The target was the biofilm growth-associated repressor, a bacterial protein that regulates transcription. The site considered here was mostly helical and drew on both ends of its chain, with many nonpolar side chains and a scattering of charged and polar ones.

The target sequence, which may cover only one domain: MVGQIMRAMQNDQIVETNVMDLMQMKSRVIDVADVLKTLSHPDRLFVLCQLVDGEQGAGQLQSNSNLSQSAFSQHLTVLKKAGLVDIRKESQHVYYSLKDERVVSLISQLHNLYCH

The starting design, an 81-residue minibinder: SAEFLWDFFAEVNNLSLEETEKAFSSLLEVLRFAARNSPPEEAKKYEEAVEALEAISRIWLAGKAKKEKKKKKKKKKKKKG

Predicted starting complex, target first:
């Protein structure tokens, strides 16, 4: 992916034909915008930071975040729709985790700077 | 859905600080080009992506720079004099 982006730039200038190849991936770029916008909210970012070291129960996440139940539920819905978290239901308990290693890597970079 | 972004971040994670900066700058320029060459409704989406990526790139580069500073400090502690 980085190589395709770098091919769009030659001698620090845009190469239009290579950019047009990348623009054929329009829908994926729009999804990127939605994910990036989701991460900009402090409360959502704090929830994600709590999950860097592993799965957490919904009650503990809400309590640690100092969020009302309705605000917490709304944020988690947004995070799930953005593909940032997974949900695991076990009996009457709900657990959240980061979606995959790619999300863990992203949040870990942000955690080292933002969440300290 | 967001595989393009995840592939980009996965590759960038393994790059040097300088290479990472160039990768973010190049992606930003591609998105800006797309915004300039799209109808207004689509252009707004690309402009929003630029703003978000600028914010993330700042954080990512700062974090990577801190890691490089820590490596240099450890190297200085091993070298006496």

All structures and binding effects described here were computed, and none was measured. Each design was made from the best one so far, called the baseline. The first baseline was the starting design, for which no reliable bound arrangement was found.

The first design made the change N37Q, in the binder's second helix, and predicted binding stayed about the same. Glutamine keeps asparagine's amide and extends it by one carbon. Neither version could be placed on the target with confidence, so there were no dependable contacts to compare, and the baseline stood.

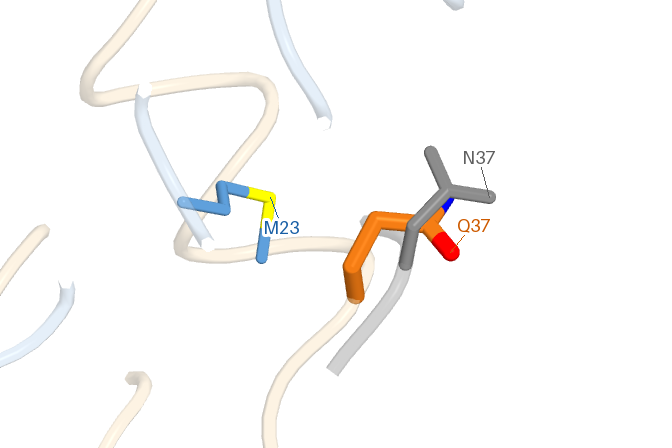
N37Q is shown near target Met23, with the old side chain in gray, the new one in orange and target residues in blue. Only one of the repeated predictions is pictured each time, with dashes for its possible hydrogen bonds; the text counts only contacts that most of the models share.

A49G and K67R were introduced together in the third helix, and the design was predicted to bind more tightly. A defined complex now emerged. The binder's Arg67 formed a hydrogen bond with target Gln109, while Gly49 only grazed target Ala33 and Leu36. Arginine offers more hydrogen-bond donors than lysine, and glycine may have let the helix approach more closely, but their contributions could not be separated. Both were carried forward.

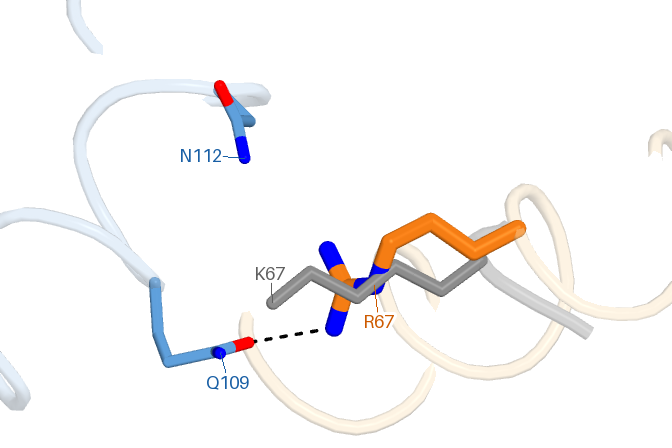
K67R is shown with target Gln109 and Asn112.

With F4L, in the first helix, the binder was predicted to bind more tightly again. Leu4 lay against target Met1, Ile5 and Val32, just as phenylalanine had. Elsewhere, binder Ala2 and Leu31 reached target Asp31 and Val29, and binder Asn37 gained a backbone hydrogen bond to Lys26. Binder Trp6 left Val35, and Asp7 lost its salt bridge to Arg102. The smaller, still nonpolar side chain probably let the binder settle differently against the same patch. This became the baseline.

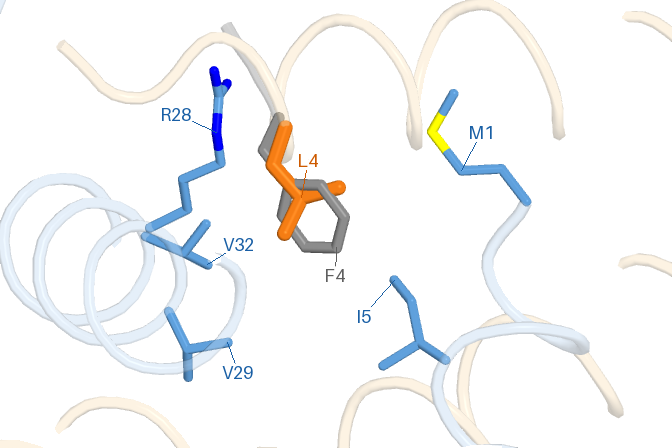
F4L is shown among target Met1, Ile5, Arg28, Val29 and Val32.

A design combining A2K and S26F was predicted to bind far more weakly. In the baseline, Ala2, in the binder's opening loop, rested against target Asp31 and Val35, and Ser26, in the second helix, against Met6. Both replacements were much bulkier, so either could have crowded the interface. No dependable complex remained to show which, and the pair was dropped.

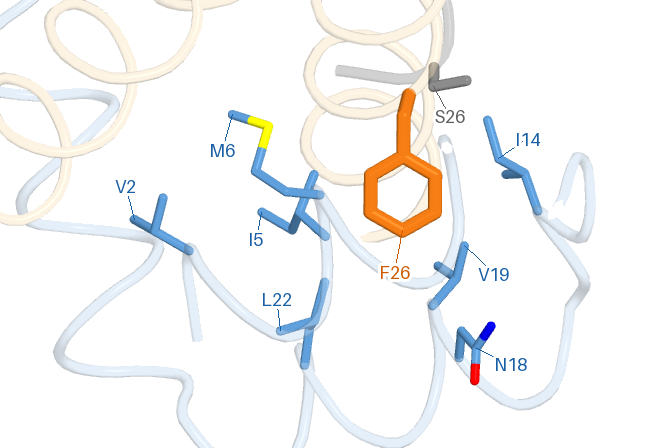
S26F is shown with target residues including Val2, Ile5, Met6 and Leu22.

Next came L31F and L53Y, which made predicted binding far weaker. The binder's Leu31, in the second helix, had touched target Val29, and Leu53, in the third, had touched Leu36. After the changes the binder's placement was uncertain. Rigid aromatic rings may have fitted poorly where leucines had sat, even beside nonpolar partners. Neither change was kept.

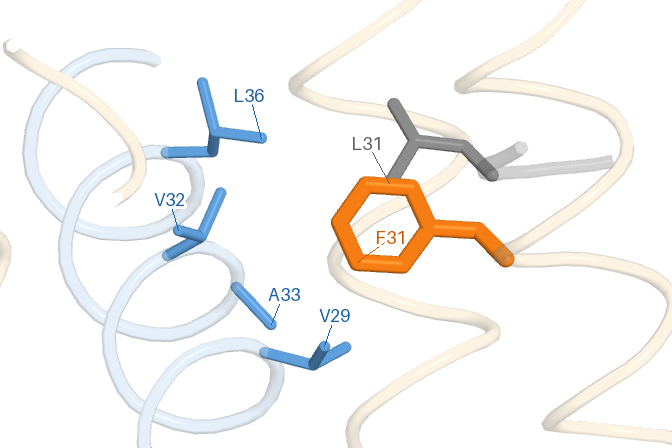
L31F is shown beside target Val29, Val32, Ala33 and Leu36.

The design carrying F9Y and F33K was also predicted to bind far more weakly, and was discarded. Phe9, in the binder's first helix, had leaned on target Leu106, whereas Phe33, in the second, had no consistent partner. Tyrosine may have forced a hydroxyl into nonpolar surroundings, and lysine replaced a ring with a charge. Without a credible bound structure, neither could be singled out.

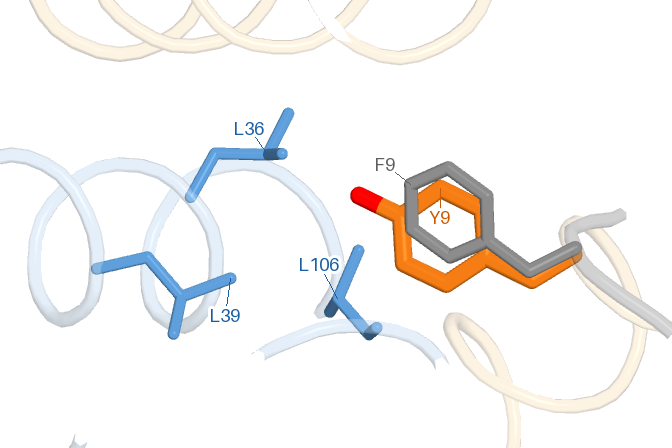
F9Y is shown with target Leu36, Leu39 and Leu106.

F8M with V30A gave far weaker predicted binding as well. Binder Phe8, in the first helix, had covered target Val2, and Val30, in the second, had met Met9 and Val29. Methionine is more flexible than phenylalanine and alanine smaller than valine, so the pair plausibly loosened the nonpolar fit. The complex was no longer well defined, and the baseline stayed.

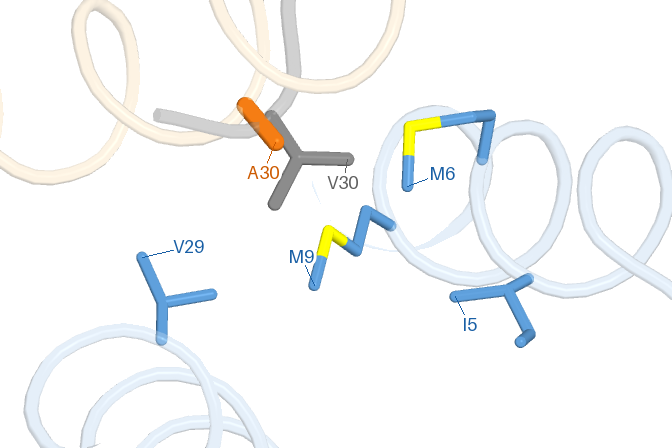
V30A is shown with target Ile5, Met6, Met9 and Val29.

When A2N was paired with N37W, the binder was predicted to bind far more weakly and again had no settled position. The changes enlarged the small residue beside target Asp31 and Val35 and put a large ring where binder Asn37 had a backbone hydrogen bond to Lys26. Both were rejected. Like A2K, A2N was consistent with limited room at binder position 2, though neither was tested alone.

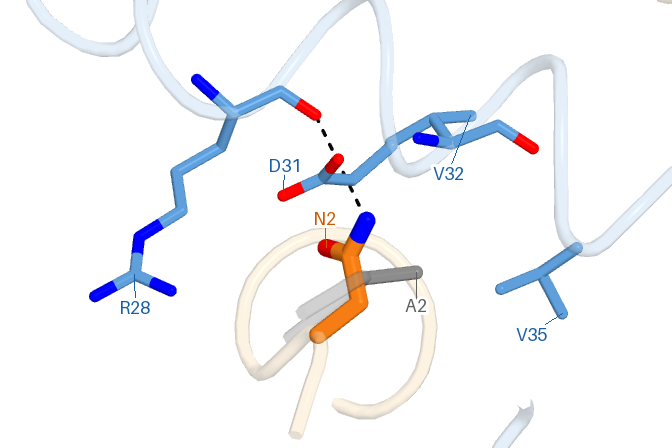
A2N is shown with target Arg28, Asp31, Val32 and Val35.

The design with E11V and S26A was predicted to bind more weakly and was set aside. Glu11, in the binder's first helix, had lain against target Met1, and Ser26 against Met6, but neither replacement held a lasting contact. Binder Val30 also lost Met9, and Leu31 lost Val29. The shorter side chains may simply have fallen out of reach, since greater hydrophobicity helps little without a surface to touch.

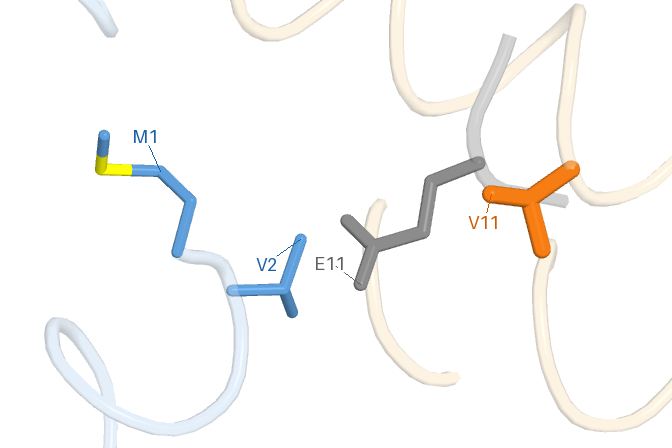
E11V is shown near target Met1 and Val2.

A23L and E48Y together left the binder predicted to bind far more weakly. Its Ala23, in the second helix, had only brushed target Val2. Glu48, in the third, had run alongside Lys37 and formed a salt bridge with it, which neutral tyrosine cannot do. That loss was a plausible cause, but the variant could not be placed reliably and the larger leucine may also have mattered. The baseline was retained.

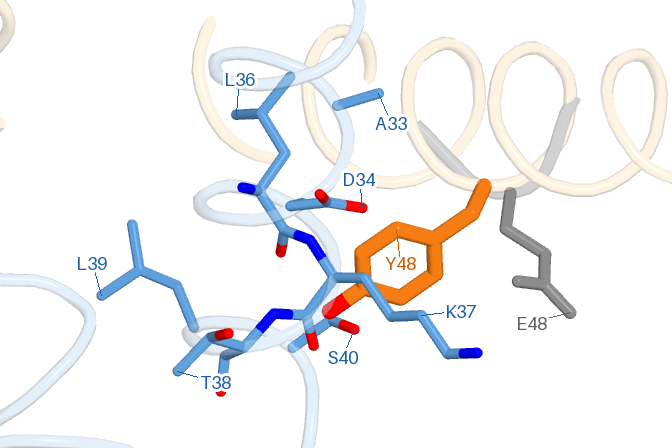
E48Y is shown laid onto the earlier design's pose, near target Ala33, Asp34, Lys37 and Ser40.

The single change A55F, in the third helix, gave a design predicted to bind far more tightly. Alanine had made no regular contact, whereas phenylalanine reached target Ser40, Leu45 and Tyr114. The neighbouring binder Ile56 gained contact with Leu39, although Leu31 lost Val29. The ring apparently filled unused space next to aliphatic and aromatic side chains, burying more nonpolar surface. This design became the baseline.

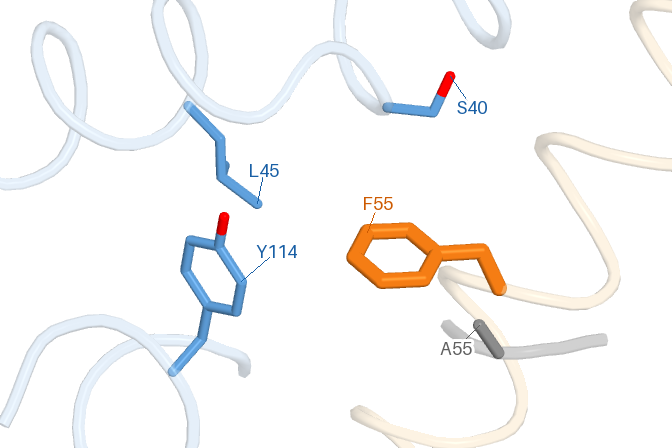
A55F is shown with target Ser40, Leu45 and Tyr114.

After E29R, in the second helix, the binder was predicted to bind more weakly. Glutamate had lacked a steady partner, and arginine now lay against target Met9. Binder Phe33 shifted from Met9 to Met23, and Glu11 gained Val2. These contacts did not clearly explain the decline, although a charged side chain may have been a poor substitute for a ring beside methionine. The change was not kept.

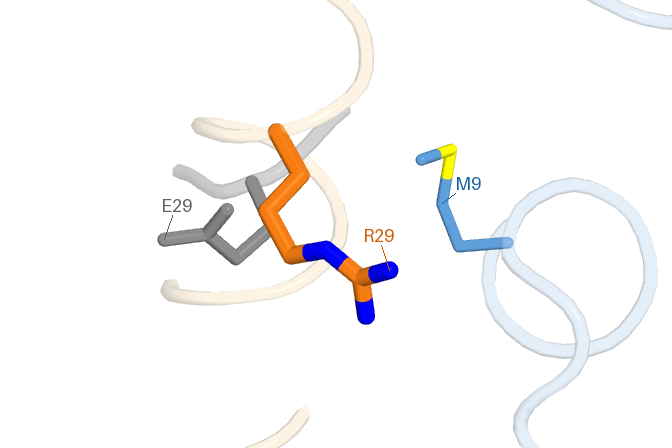
E29R is shown beside target Met9.

K45R and I59L, both in the third helix, produced a design predicted to bind more tightly. Arg45 kept lysine's contact with target Ile30 and added a salt bridge to Asp34. Leu59 met Leu110 and Tyr114, as isoleucine had, while binder Asn37 lost its backbone hydrogen bond to Lys26. The new charge pair was the most visible gain, but leucine also suits a helix better than isoleucine, so the credit could not be assigned. Both entered the baseline.

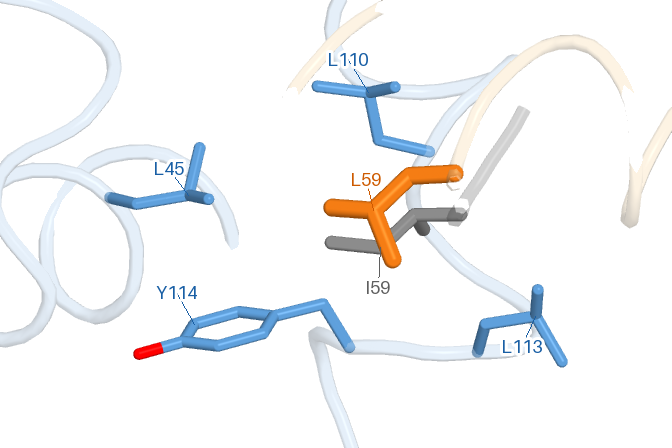
I59L is shown with target Leu45, Leu110, Leu113 and Tyr114.

A design with A34V and Y46L was predicted to bind about as tightly as the baseline, which therefore stayed. In the second helix, Val34 touched target Lys26 and Val29 in place of alanine's partner, Met23. In the third, Leu46 kept tyrosine's contacts with Val29 and Ile30. Binder Asn37 and Glu42 picked up Met23 and Ile30, but Arg45 lost Ile30 and Ser1 lost its backbone hydrogen bond to Asp31. Gains and losses seemed to cancel.

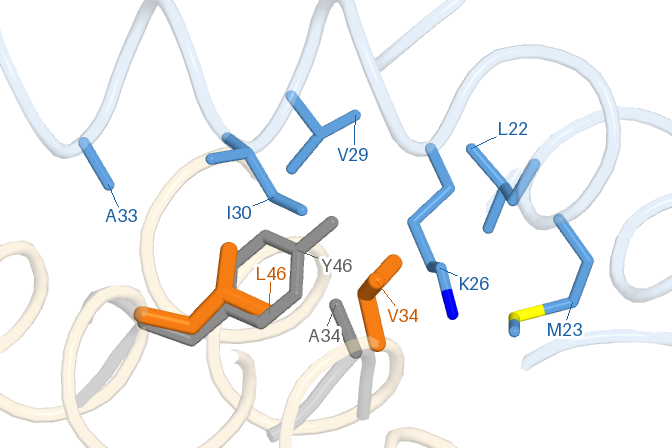
Y46L and A34V are shown with target residues including Met23, Lys26, Val29 and Ile30.

Combining L4S and L27I made the binder's predicted binding far weaker, and both were dropped. Leu4 had nestled against target Met1 and Val32, with a backbone hydrogen bond to Ser27. Serine merely skimmed Arg28, Asp31 and Val32, and binder Ser1 and Ala2 lost their hold on the target. New contacts from Phe9 to Leu36 and Ile56 to Ser40 did not compensate. Because Ile27, in the second helix, still reached target Ile5, the loss of nonpolar bulk at position 4 was the likelier cause, though not an isolated one.

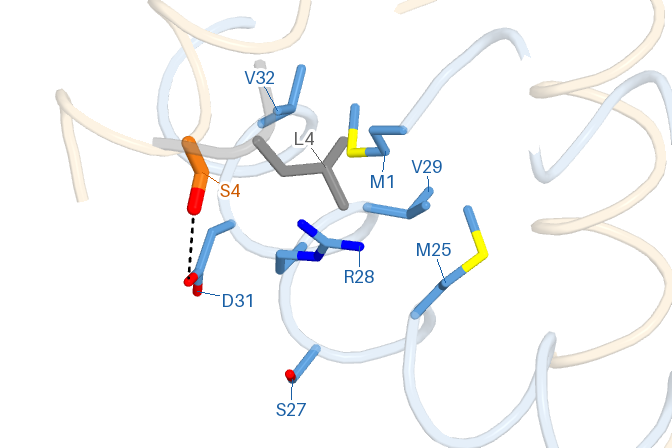
L4S is shown with target Met1, Ser27, Arg28, Asp31 and Val32.

For A23W with R67F, the prediction was again far weaker binding. Binder Ala23 had been in faint contact with target Val2, Ile5 and Met6, and tryptophan, for all its size, only grazed Val2. Phe67 could not replace arginine's hydrogen bond to Gln109 and found no other partner. Binder Ser1 and Ala2 again came away, although Ile56 gained Ser40 and Trp60 gained Leu110. The rings apparently cost a polar contact while burying little, and neither was kept.

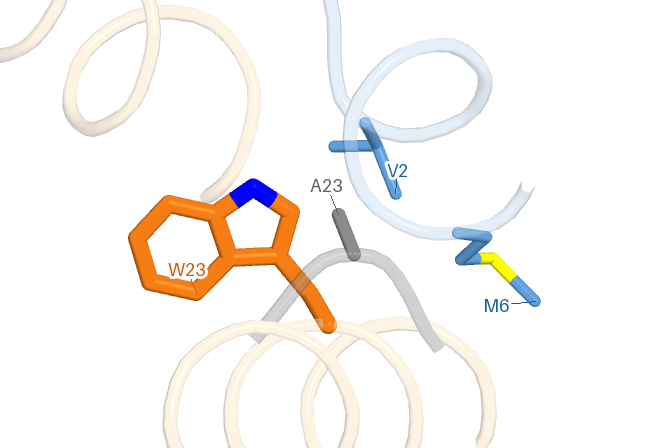
A23W is shown near target Val2 and Met6.

L27V together with E48Y was predicted to bind far more weakly, leaving the baseline in place. Valine no longer reached target Ile5 as leucine had. Tyr48 still lay along Lys37, but without the salt bridge. Binder Leu4 traded Val32 for Arg28, and Phe55 picked up contact with Leu45. Both designs containing E48Y had fared poorly, suggesting that the negative charge mattered, although each carried a second change.

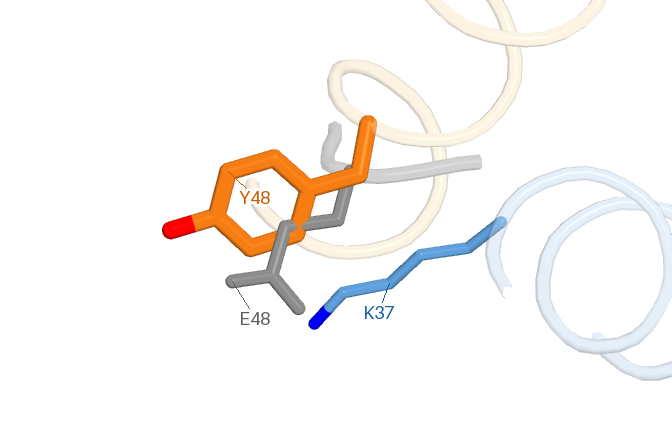
E48Y is shown beside target Lys37.

The best design overall was the one that added K45R and I59L to A49G, K67R, F4L and A55F. It was predicted to bind far more tightly than the starting design, with a confidently modelled interface.

Its sequence: SAELLWDFFAEVNNLSLEETEKAFSSLLEVLRFAARNSPPEEAKRYEEGVEALEFISRLWLAGKAKREKKKKKKKKKKKKG

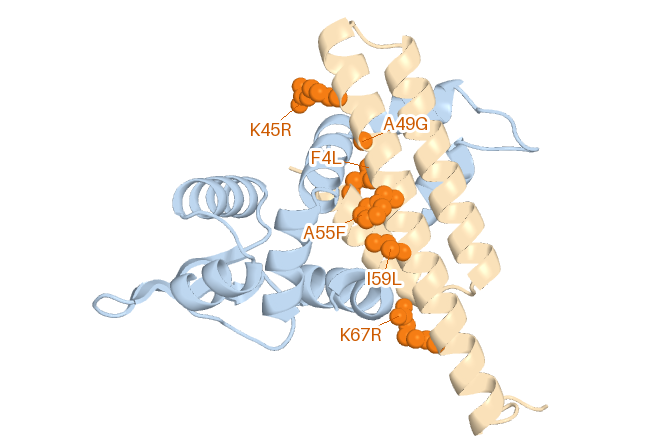
The final complex is shown with the target in pale blue, the binder in pale orange and the side chains that differ from the start as orange spheres.

For this target, the predictions favored a broad nonpolar interface with well-matched side chain sizes. The best-supported choices, each tested alone, were phenylalanine at binder position 55, by target Ser40 and Tyr114, and leucine at position 4, against Met1 and Val32. Around them, binder Phe8 and Leu27 covered target Ile5, while Leu5, Leu53 and Ile56 gathered around Leu36. Binder Trp6, Phe9 and Trp60 met Leu106, and Leu59 met Leu110 and Tyr114.

Among polar contacts, the predictions favored an acid at binder position 48 for target Lys37, arginine at 45 for Asp34, and a hydrogen-bond donor such as arginine at 67 for Gln109. They weighed against arginine at 29 and, on the less certain evidence of paired changes, against enlarging positions 2 and 23, shrinking 4, 27 or 30, replacing Ser26, or trading a salt bridge or hydrogen bond for a ring. Added bulk was most clearly favored where it reached nonpolar target surface that the old side chain had left untouched.